User: The target is a DUF7768 domain-containing protein: MKIVQIESPFSPSNGKTVEENIEYARKAVKAVLLSGFTPFASHLLYTQDGVLDDDIPSERKLGIEAGFEFYRQRRVDECWIYTENGVSSGMIAGIECALENGIPLVFASVEIQGADYHTPKVLEVISRLSDHHKKLFAVASNKPRPPSI

The starting binder is an antibody Fv, numbered sequentially along each chain: VH: DVQLQESGPSLVKPSQTLSLTCSVTGDSSSSAQGSWIRKFPGNRLEYMGYVLFNGNTYYNPSLKSRISITRDTSKNQYYLDLNSVTTEDTATYYCANVVLDYWGQGTLVTVSA VL: DIVLTQSPATLSVTPGNSVSLSCRASQSIGRDLHWYQQKSHESPRLLIKYANELMSGIPSRFSGSGSGTDFTLSINSVETEDFGMYFCQQADELPLTFGGGTKLEIK

In silico complex, binder last:
């Protein structure tokens, strides 16, 4: 069973609140589970009450770096990218970390199943990668995301 | 700063293939990827499609199978081929980055006998 | 395809006055709407991204508003350099589409 890291926005962006981004990320977690894969969403886990405060810069950094360790240690099989609520700098950093560590990228959707996921927000992700990571992306698989159940 | 420059013929005969080159330069622009857009007489803009650095493409269905967009990563260039042109393809052709933040100067291509 | 309808087609204004340009989408596009300026013999210049995000180097007299299907570009105290064509562009789905344009001209 594949273990997947979910990349989606957390901080407010594109007119979305933190609460709306949490709800969106939970839908992504559900979709991955129903597809028969094991999801991990570090931005949902580490930002819970009593864990880390994302509004404190040192704690935000700690949570982000802890999430990156799953890529560095290759404890996840794929990086699944959900852009329907927007594209954040934290998402770009996570995607770059996945690329640096040879973790395949999958562009996925909560609302659209089984399609080659061509959207303007996917283009935004690709355009915001550094030149180094664009080259790494060029060798990555671009297979369509498997259908959700 | 990223710079985009279109090059190619300004005159093409009907039924021929229109071929254009976009050259990409600048500090953050070593990627051979981008979009093509054209502007018809009368100010109508049409998005034609893109090629990504990994070679993945998208083509506007309005162009059907006439369009091909390719790239050469070693030259930092990407290309437009539009087959079987007619006078209706007379337009100013622009290249731009994939999200249309930066545009080239444009090149007028006239299709006439 | 998402159709963008711009109005008016031509807007005549005396420099110093303020104007608003309209763009309407055939379906909801959230805030995924960009505004471009194109002067004669020039390429389009991005003014505003995501309905209201003013690009670096664009004068503060430009502003954008709206979401869903109804969007507005506002120019406070028009200057002579502002005359030209204005296009909206949706970034919600492919193919990207543009409005028919509004020509801003001197009265």
């Amino acid at each position: 069973m594949k273990i997947v890291q979910i990349e989606s926005p957390f901080s407010p962006s594109n007119g979305k609140t933190v609460e709306e981004n949490i709800e969106y990320a939970r839908k992504a977690v559900k979709a991955v589970l129903l597809s028969g894969f094991t999801p991990f969403a570090s931005h949902l886990l580490y930002t819970q009450d009593g864990v880390l405060d994302d509004d404190i810069p040192s704690e935000r950094k700690l949570g982000i770096e802890a999430g990156f360790e799953f890529y560095r240690q290759r404890r996840v099989d794929e990086c699944w990218i959900y852009t329907e609520n927007g594209v954040s700098s934290g998402m770009i950093a996570g995607i770059e970390c996945a690329l640096e560590n040879g973790i395949p990228l999958v562009f996925a959707s909560v609302e659209i199943q089984g399609a080659d996921y061509h959207t303007p927000k996917v283009l935004e992700v690709i355009s915001r990668l550094s030149d180094h990571h664009k080259k790494l992306f060029a060798v990555a698989s671009n297979k369509p995301r498997p259908p959700s159940i | 700063d990223v710079q985009l420059q279109e090059s190619g013929p300004s005159l093409v005969k009907p039924s021929q293939t229109l071929s254009l080159t976009c050259s990409v330069t600048g500090d953050s622009s070593s990627s051979a990827q981008g979009s093509w857009i054209r502007k018809f007489p009368g100010n109508r803009l049409e998005y034609m499609g893109y090629v990504l650095f990994n070679g993945n493409t998208y083509y506007n269905p309005s162009l059907k199978s006439r369009i091909s967009i390719t790239r050469d990563t070693s030259k930092n260039q990407y290309y437009l081929d539009l087959n079987s042109v007619t006078t209706e393809d007379t337009a100013t052709y622009y290249c731009a980055n994939v999200v249309l933040d930066y545009w080239g100067q444009g090149t007028l291509v006239t299709v006439s006998a | 395809d998402i159709v963008l309808t711009q109005s008016p087609a031509t807007l005549s204004v005396t420099p110093g006055n303020s104007v608003s340009l309209s763009c309407r989408a055939s379906q909801s596009i959230g805030r995924d709407l960009h505004w471009y300026q194109q002067k004669s013999h020039e390429s389009p210049r991005l003014l505003i991204k995501y309905a209201n995000e003013l690009m670096s180097g664009i004068p503060s007299r430009f502003s954008g508003s709206g979401s869903g299907t109804d969007f507005t570009l506002s120019i406070n105290s028009v200057e002579t350099e502002d005359f030209g064509m204005y296009f909206c562009q949706q970034a919600d789905e492919l193919p990207l589409t543009f409005g028919g344009g509004t020509k801003l001209e001197i009265k």

Where do they meet?

Model: Along a mostly helical stretch of the target, from H118 to A138, that mixes nonpolar and charged residues. All structures and binding outcomes here are computed, not measured.

User: Heavy S29 has no steady contact, while heavy F53 rests against target K134, K135 and A138. Does heavy S29->T/F53->M make this a better binder?

Model: No, a far worse one is predicted, so the start remains the running best. No reliable pose emerges, leaving the cause unclear.

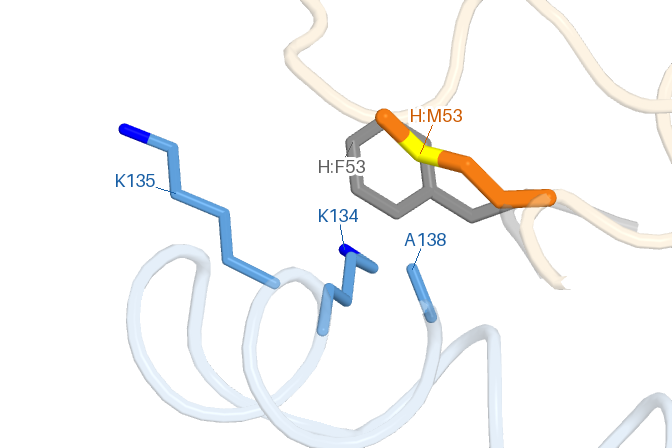
Heavy F53->M beside target K134, K135 and A138, with the old side chain gray, the new one orange and target residues blue. Here and below, any dashes link polar atoms that lie close in one sampled model; a bond that most other predictions lack is treated as absent in the text.

User: Heavy V99 nestles against target L123, E124 and S127, and light D32 forms a salt bridge with target K121. Heavy V99->Y/light D32->W: keep or toss?

Model: Toss; predicted binding worsens sharply. The binder's placement is uncertain, but two bulky rings may crowd the helix, and tryptophan cannot replace the charge pair.

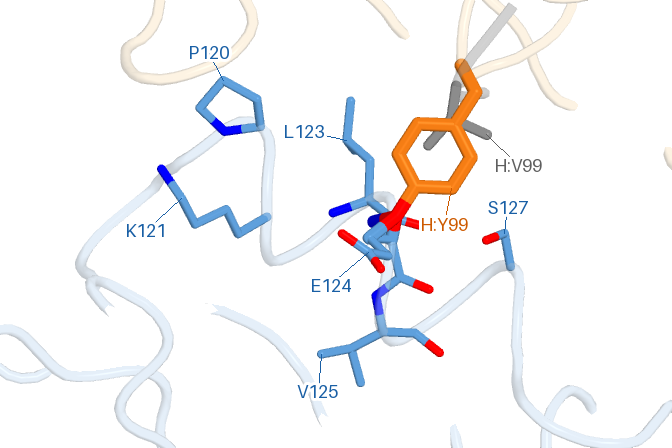
Heavy V99->Y with target L123, E124, S127 and their neighbors.

User: Heavy S30 hydrogen-bonds to target D131, and heavy V99 sits against the helix. What does heavy S30->I/V99->N do to binding?

Model: It is expected to weaken binding greatly, with no dependable pose. Isoleucine lacks serine's hydroxyl, and asparagine brings a polar group to a partly greasy patch; either could hurt.

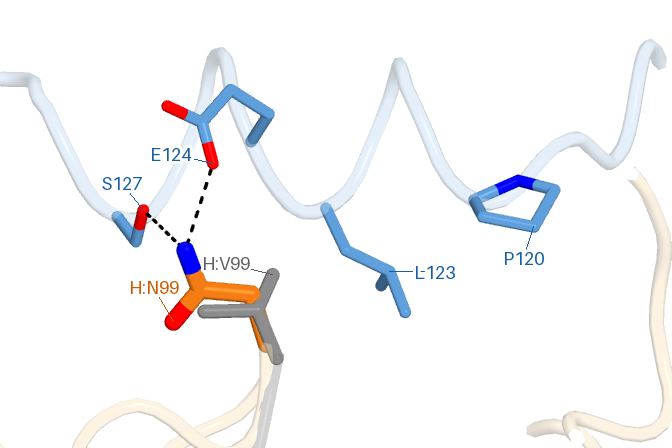
Heavy V99->N with target P120, L123, E124 and S127.

User: Light E93 grazes target P120, and light L94 lies against target H118 and P120. How does light E93->R/L94->D compare with the running best?

Model: It probably underperforms by a wide margin. The new contacts are uncertain, though burying aspartate's charge where leucine met proline could be costly.

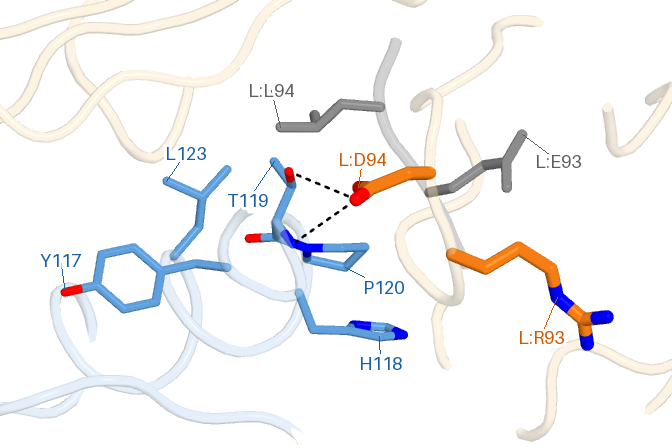
Light E93->R/L94->D around target H118, T119 and P120.

User: Light Y50 hydrogen-bonds to target E124, which heavy V99 also touches. Would heavy V99->W/light Y50->K strengthen the grip?

Model: No, the modelled grip is much weaker, without a trustworthy pose. Every mutant replacing heavy V99 has fared badly, suggesting that a compact nonpolar side chain fits there, although each carries a second substitution.

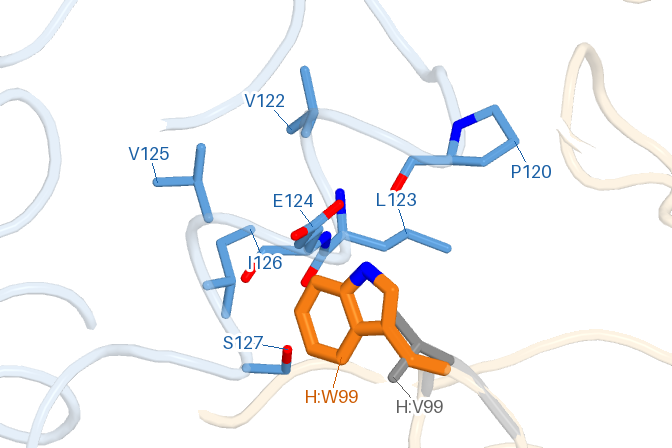
Heavy V99->W laid onto the earlier design's pose, near target L123, E124 and S127.

User: Heavy S29 has no steady partner, and light D92 only brushes target P120. With heavy S29->T/light D92->K, would the binder hold on more firmly?

Model: Yes, more firmly, by prediction, and this mutant becomes the running best. Heavy T29 grazes target D131, and light K92 grazes target E111 and P120. Elsewhere, light R31 and E53 gain hydrogen bonds to the backbone of target G15 and N14 respectively, and light Y50 meets target K121, while heavy F53 loses target A138. The benefit may be indirect, and neither substitution can be credited alone.

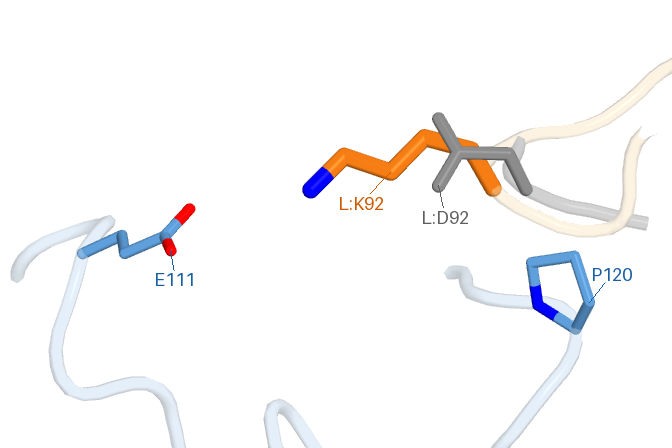
Light D92->K with target E111 and P120.

User: Heavy Q33 skims target I126, S127 and K134, while light R31 lies against target G15 and bonds to its backbone. Does heavy Q33->S/light R31->Y make a better binder?

Model: Yes, it is predicted to, and both substitutions carry forward. Heavy S33 has no steady contact, and light Y31 trades the hydrogen bond for packing across target N14 and G15. Heavy F53 regains target A138, while light Y50 loses target K121. A flat ring may suit the exposed backbone around glycine, or the smaller serine may let the heavy chain settle.

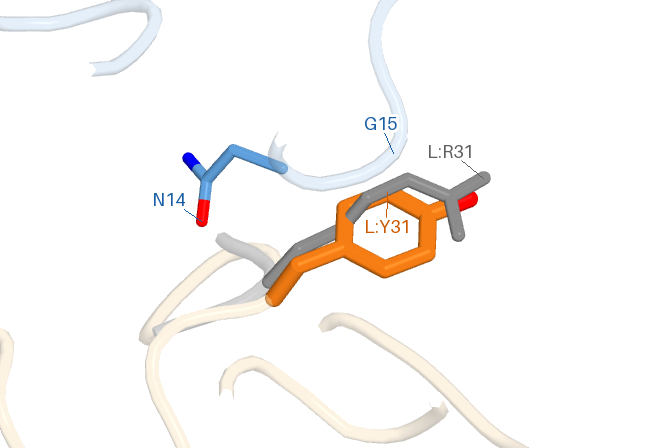
Light R31->Y with target N14 and G15.

User: Heavy S31 brushes target K134, and heavy F53 now covers target I126, K134, F137 and A138. Heavy S31->K/F53->W: keep or toss?

Model: Toss; computed binding worsens. Heavy W53 keeps only target I126 and K134, and heavy K31 grazes target K135. Light Y50 regains target K121 and light K92 forms a salt bridge with target E111, but an oversized ring or neighboring positive charges may outweigh those gains.

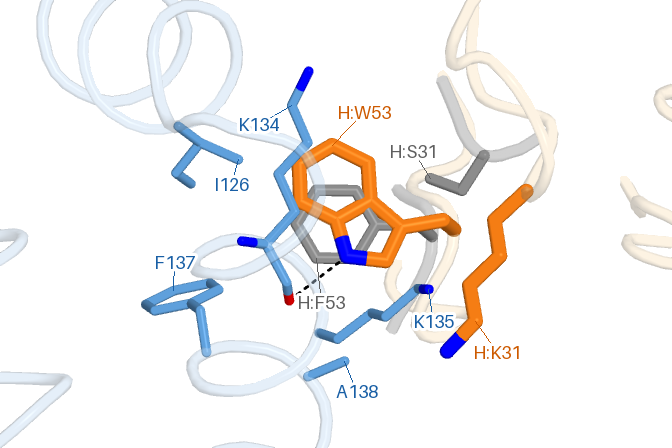
Heavy S31->K/F53->W with target I126, K134, K135, F137 and A138.

User: Heavy S31 still brushes target K134, and light Y31 spans target N14 and G15. What does heavy S31->K/light Y31->I do to binding?

Model: It weakens predicted binding. Light I31 reaches only target N14, and heavy K31 sits near the like charge of target K135. Repulsion and lost loop coverage are both plausible causes, even though heavy T29 now presses against target D131.

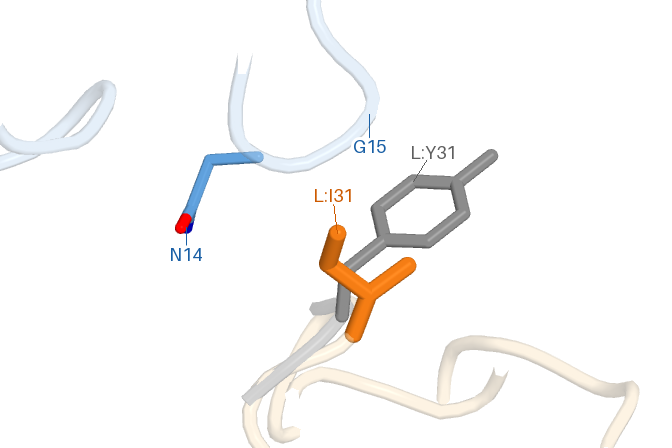
Light Y31->I with target N14 and G15.

User: Heavy L52 lightly touches target L123 and I126, and heavy N54 rests on target A138. Evaluate heavy L52->Y/N54->H against the running best.

Model: It probably underperforms. Yet heavy Y52 packs against target L123 and I126 and hydrogen-bonds to the S127 backbone. Heavy H54 bonds to target S141, N142 and the A138 backbone, and light K49 gains a salt bridge with target E124. These richer contacts do not explain the decline.

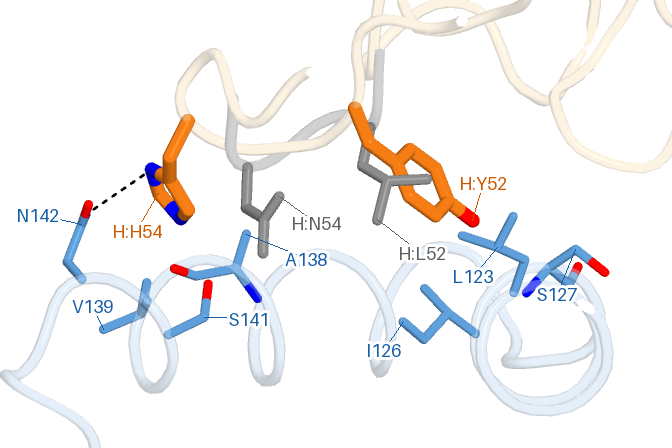
Heavy L52->Y/N54->H with target L123, I126, S127, A138, S141 and N142.

User: Heavy F53 covers target I126, K134, F137 and A138, while heavy D101 has no steady contact. Would heavy F53->M/D101->E strengthen the grip?

Model: Yes, modelled binding strengthens, giving a new running best. Heavy M53 keeps the same partners, and heavy E101 still has none. Heavy L52, N54 and V98 gain packing against target I126, F137 and L123 respectively. Flexible methionine may let its neighbors settle closer, though glutamate could contribute indirectly. Heavy T29 and M53 together fare badly in the starting design, so the surrounding substitutions appear to matter.

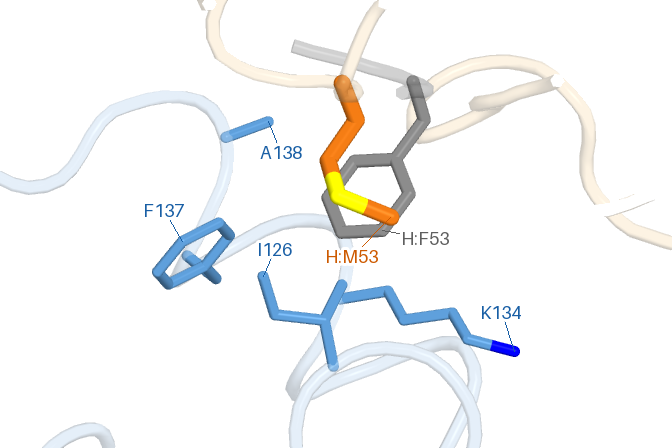
Heavy F53->M with target I126, K134, F137 and A138.

User: Light D32 pairs with target K121, and light L94 lies along target H118, T119 and P120. With light D32->T/L94->I, would the binder hold more firmly?

Model: No, far less firmly in the prediction. The salt bridge disappears, light I94 meets target D116 and T119, and the pose shifts. Heavy Y50 loses its hydrogen bond to target H118, and heavy L52 and M53 leave target I126, despite new packing elsewhere. The charge pair, leucine's shape or both may keep the binder aligned.

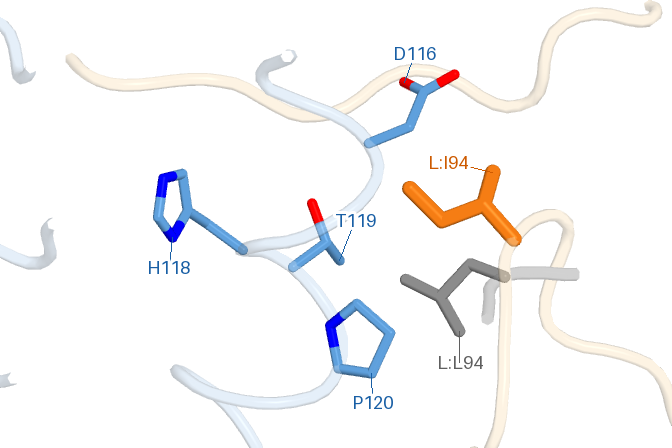
Light L94->I with target D116, H118, T119 and P120.

User: Heavy S30 now grazes target K135, and heavy Y58 leans on target H118. Does heavy S30->Y/Y58->F make a better binder?

Model: No, a worse one is expected. Heavy Y30 packs against target K135, but heavy F58 has no steady contact, hinting that tyrosine's hydroxyl helps position 58 reach target H118.

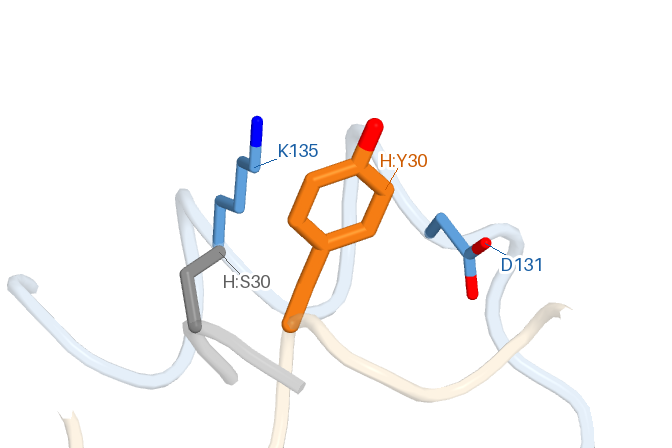
Heavy S30->Y with target D131 and K135.

User: Heavy S31 now skims target A138, and heavy N56 has no steady partner. Heavy S31->D/N56->K: keep or toss?

Model: Either. Predicted binding is about the same, so the running best stays. Heavy D31 grazes target K134, and heavy K56 forms a salt bridge with target D116. However, heavy Y58 loses target H118 and light L94 loses target T119, perhaps cancelling the gain.

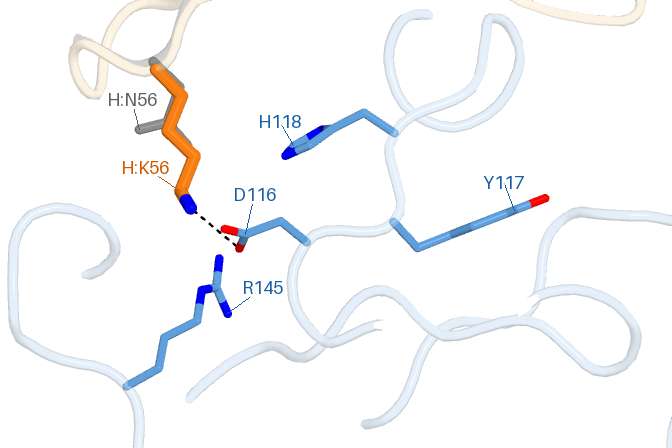
Heavy N56->K with target D116, Y117, H118 and R145.

User: Which design is best overall?

Model: The one carrying heavy S29->T/Q33->S/F53->M/D101->E and light R31->Y/D92->K. It is predicted to bind far better than the start, with a confidently modelled interface.

Its sequence is: VH: DVQLQESGPSLVKPSQTLSLTCSVTGDSTSSASGSWIRKFPGNRLEYMGYVLMNGNTYYNPSLKSRISITRDTSKNQYYLDLNSVTTEDTATYYCANVVLEYWGQGTLVTVSA VL: DIVLTQSPATLSVTPGNSVSLSCRASQSIGYDLHWYQQKSHESPRLLIKYANELMSGIPSRFSGSGSGTDFTLSINSVETEDFGMYFCQQAKELPLTFGGGTKLEIK

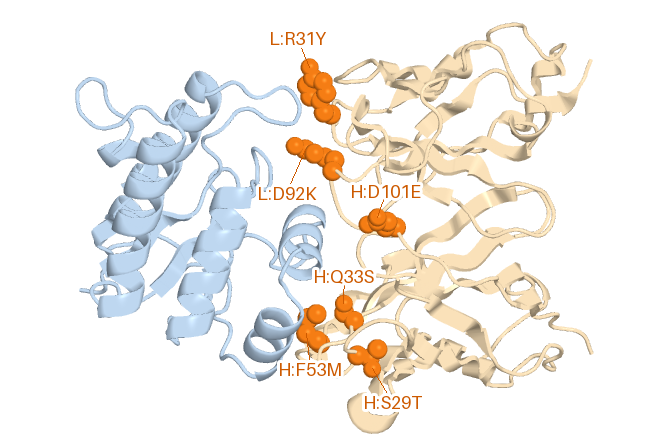
The final complex, with the target pale blue, the binder pale orange and side chains that differ from the start as orange spheres.

User: What does this target want from a binder?

Model: The predictions favor modestly sized nonpolar side chains along the helices: heavy V98 and V99 at target L123, heavy L52 at I126, and heavy M53 across I126, K134, F137 and A138, with polar heavy N54 alongside. Light L94 and L96 cover target P120.

They also favor an acid at light 32 for target K121, and tyrosines that pack or hydrogen-bond: light Y31 at target N14 and G15, light Y50 at target E124, and heavy Y50 and Y58 at target H118.

They disfavor bulky or polar replacements at heavy 99, tryptophan at heavy 53, lysine at heavy 31 near the target's lysines, and disturbing light D32 or L94. Since every substitution comes paired with another, these single-position preferences remain inferences.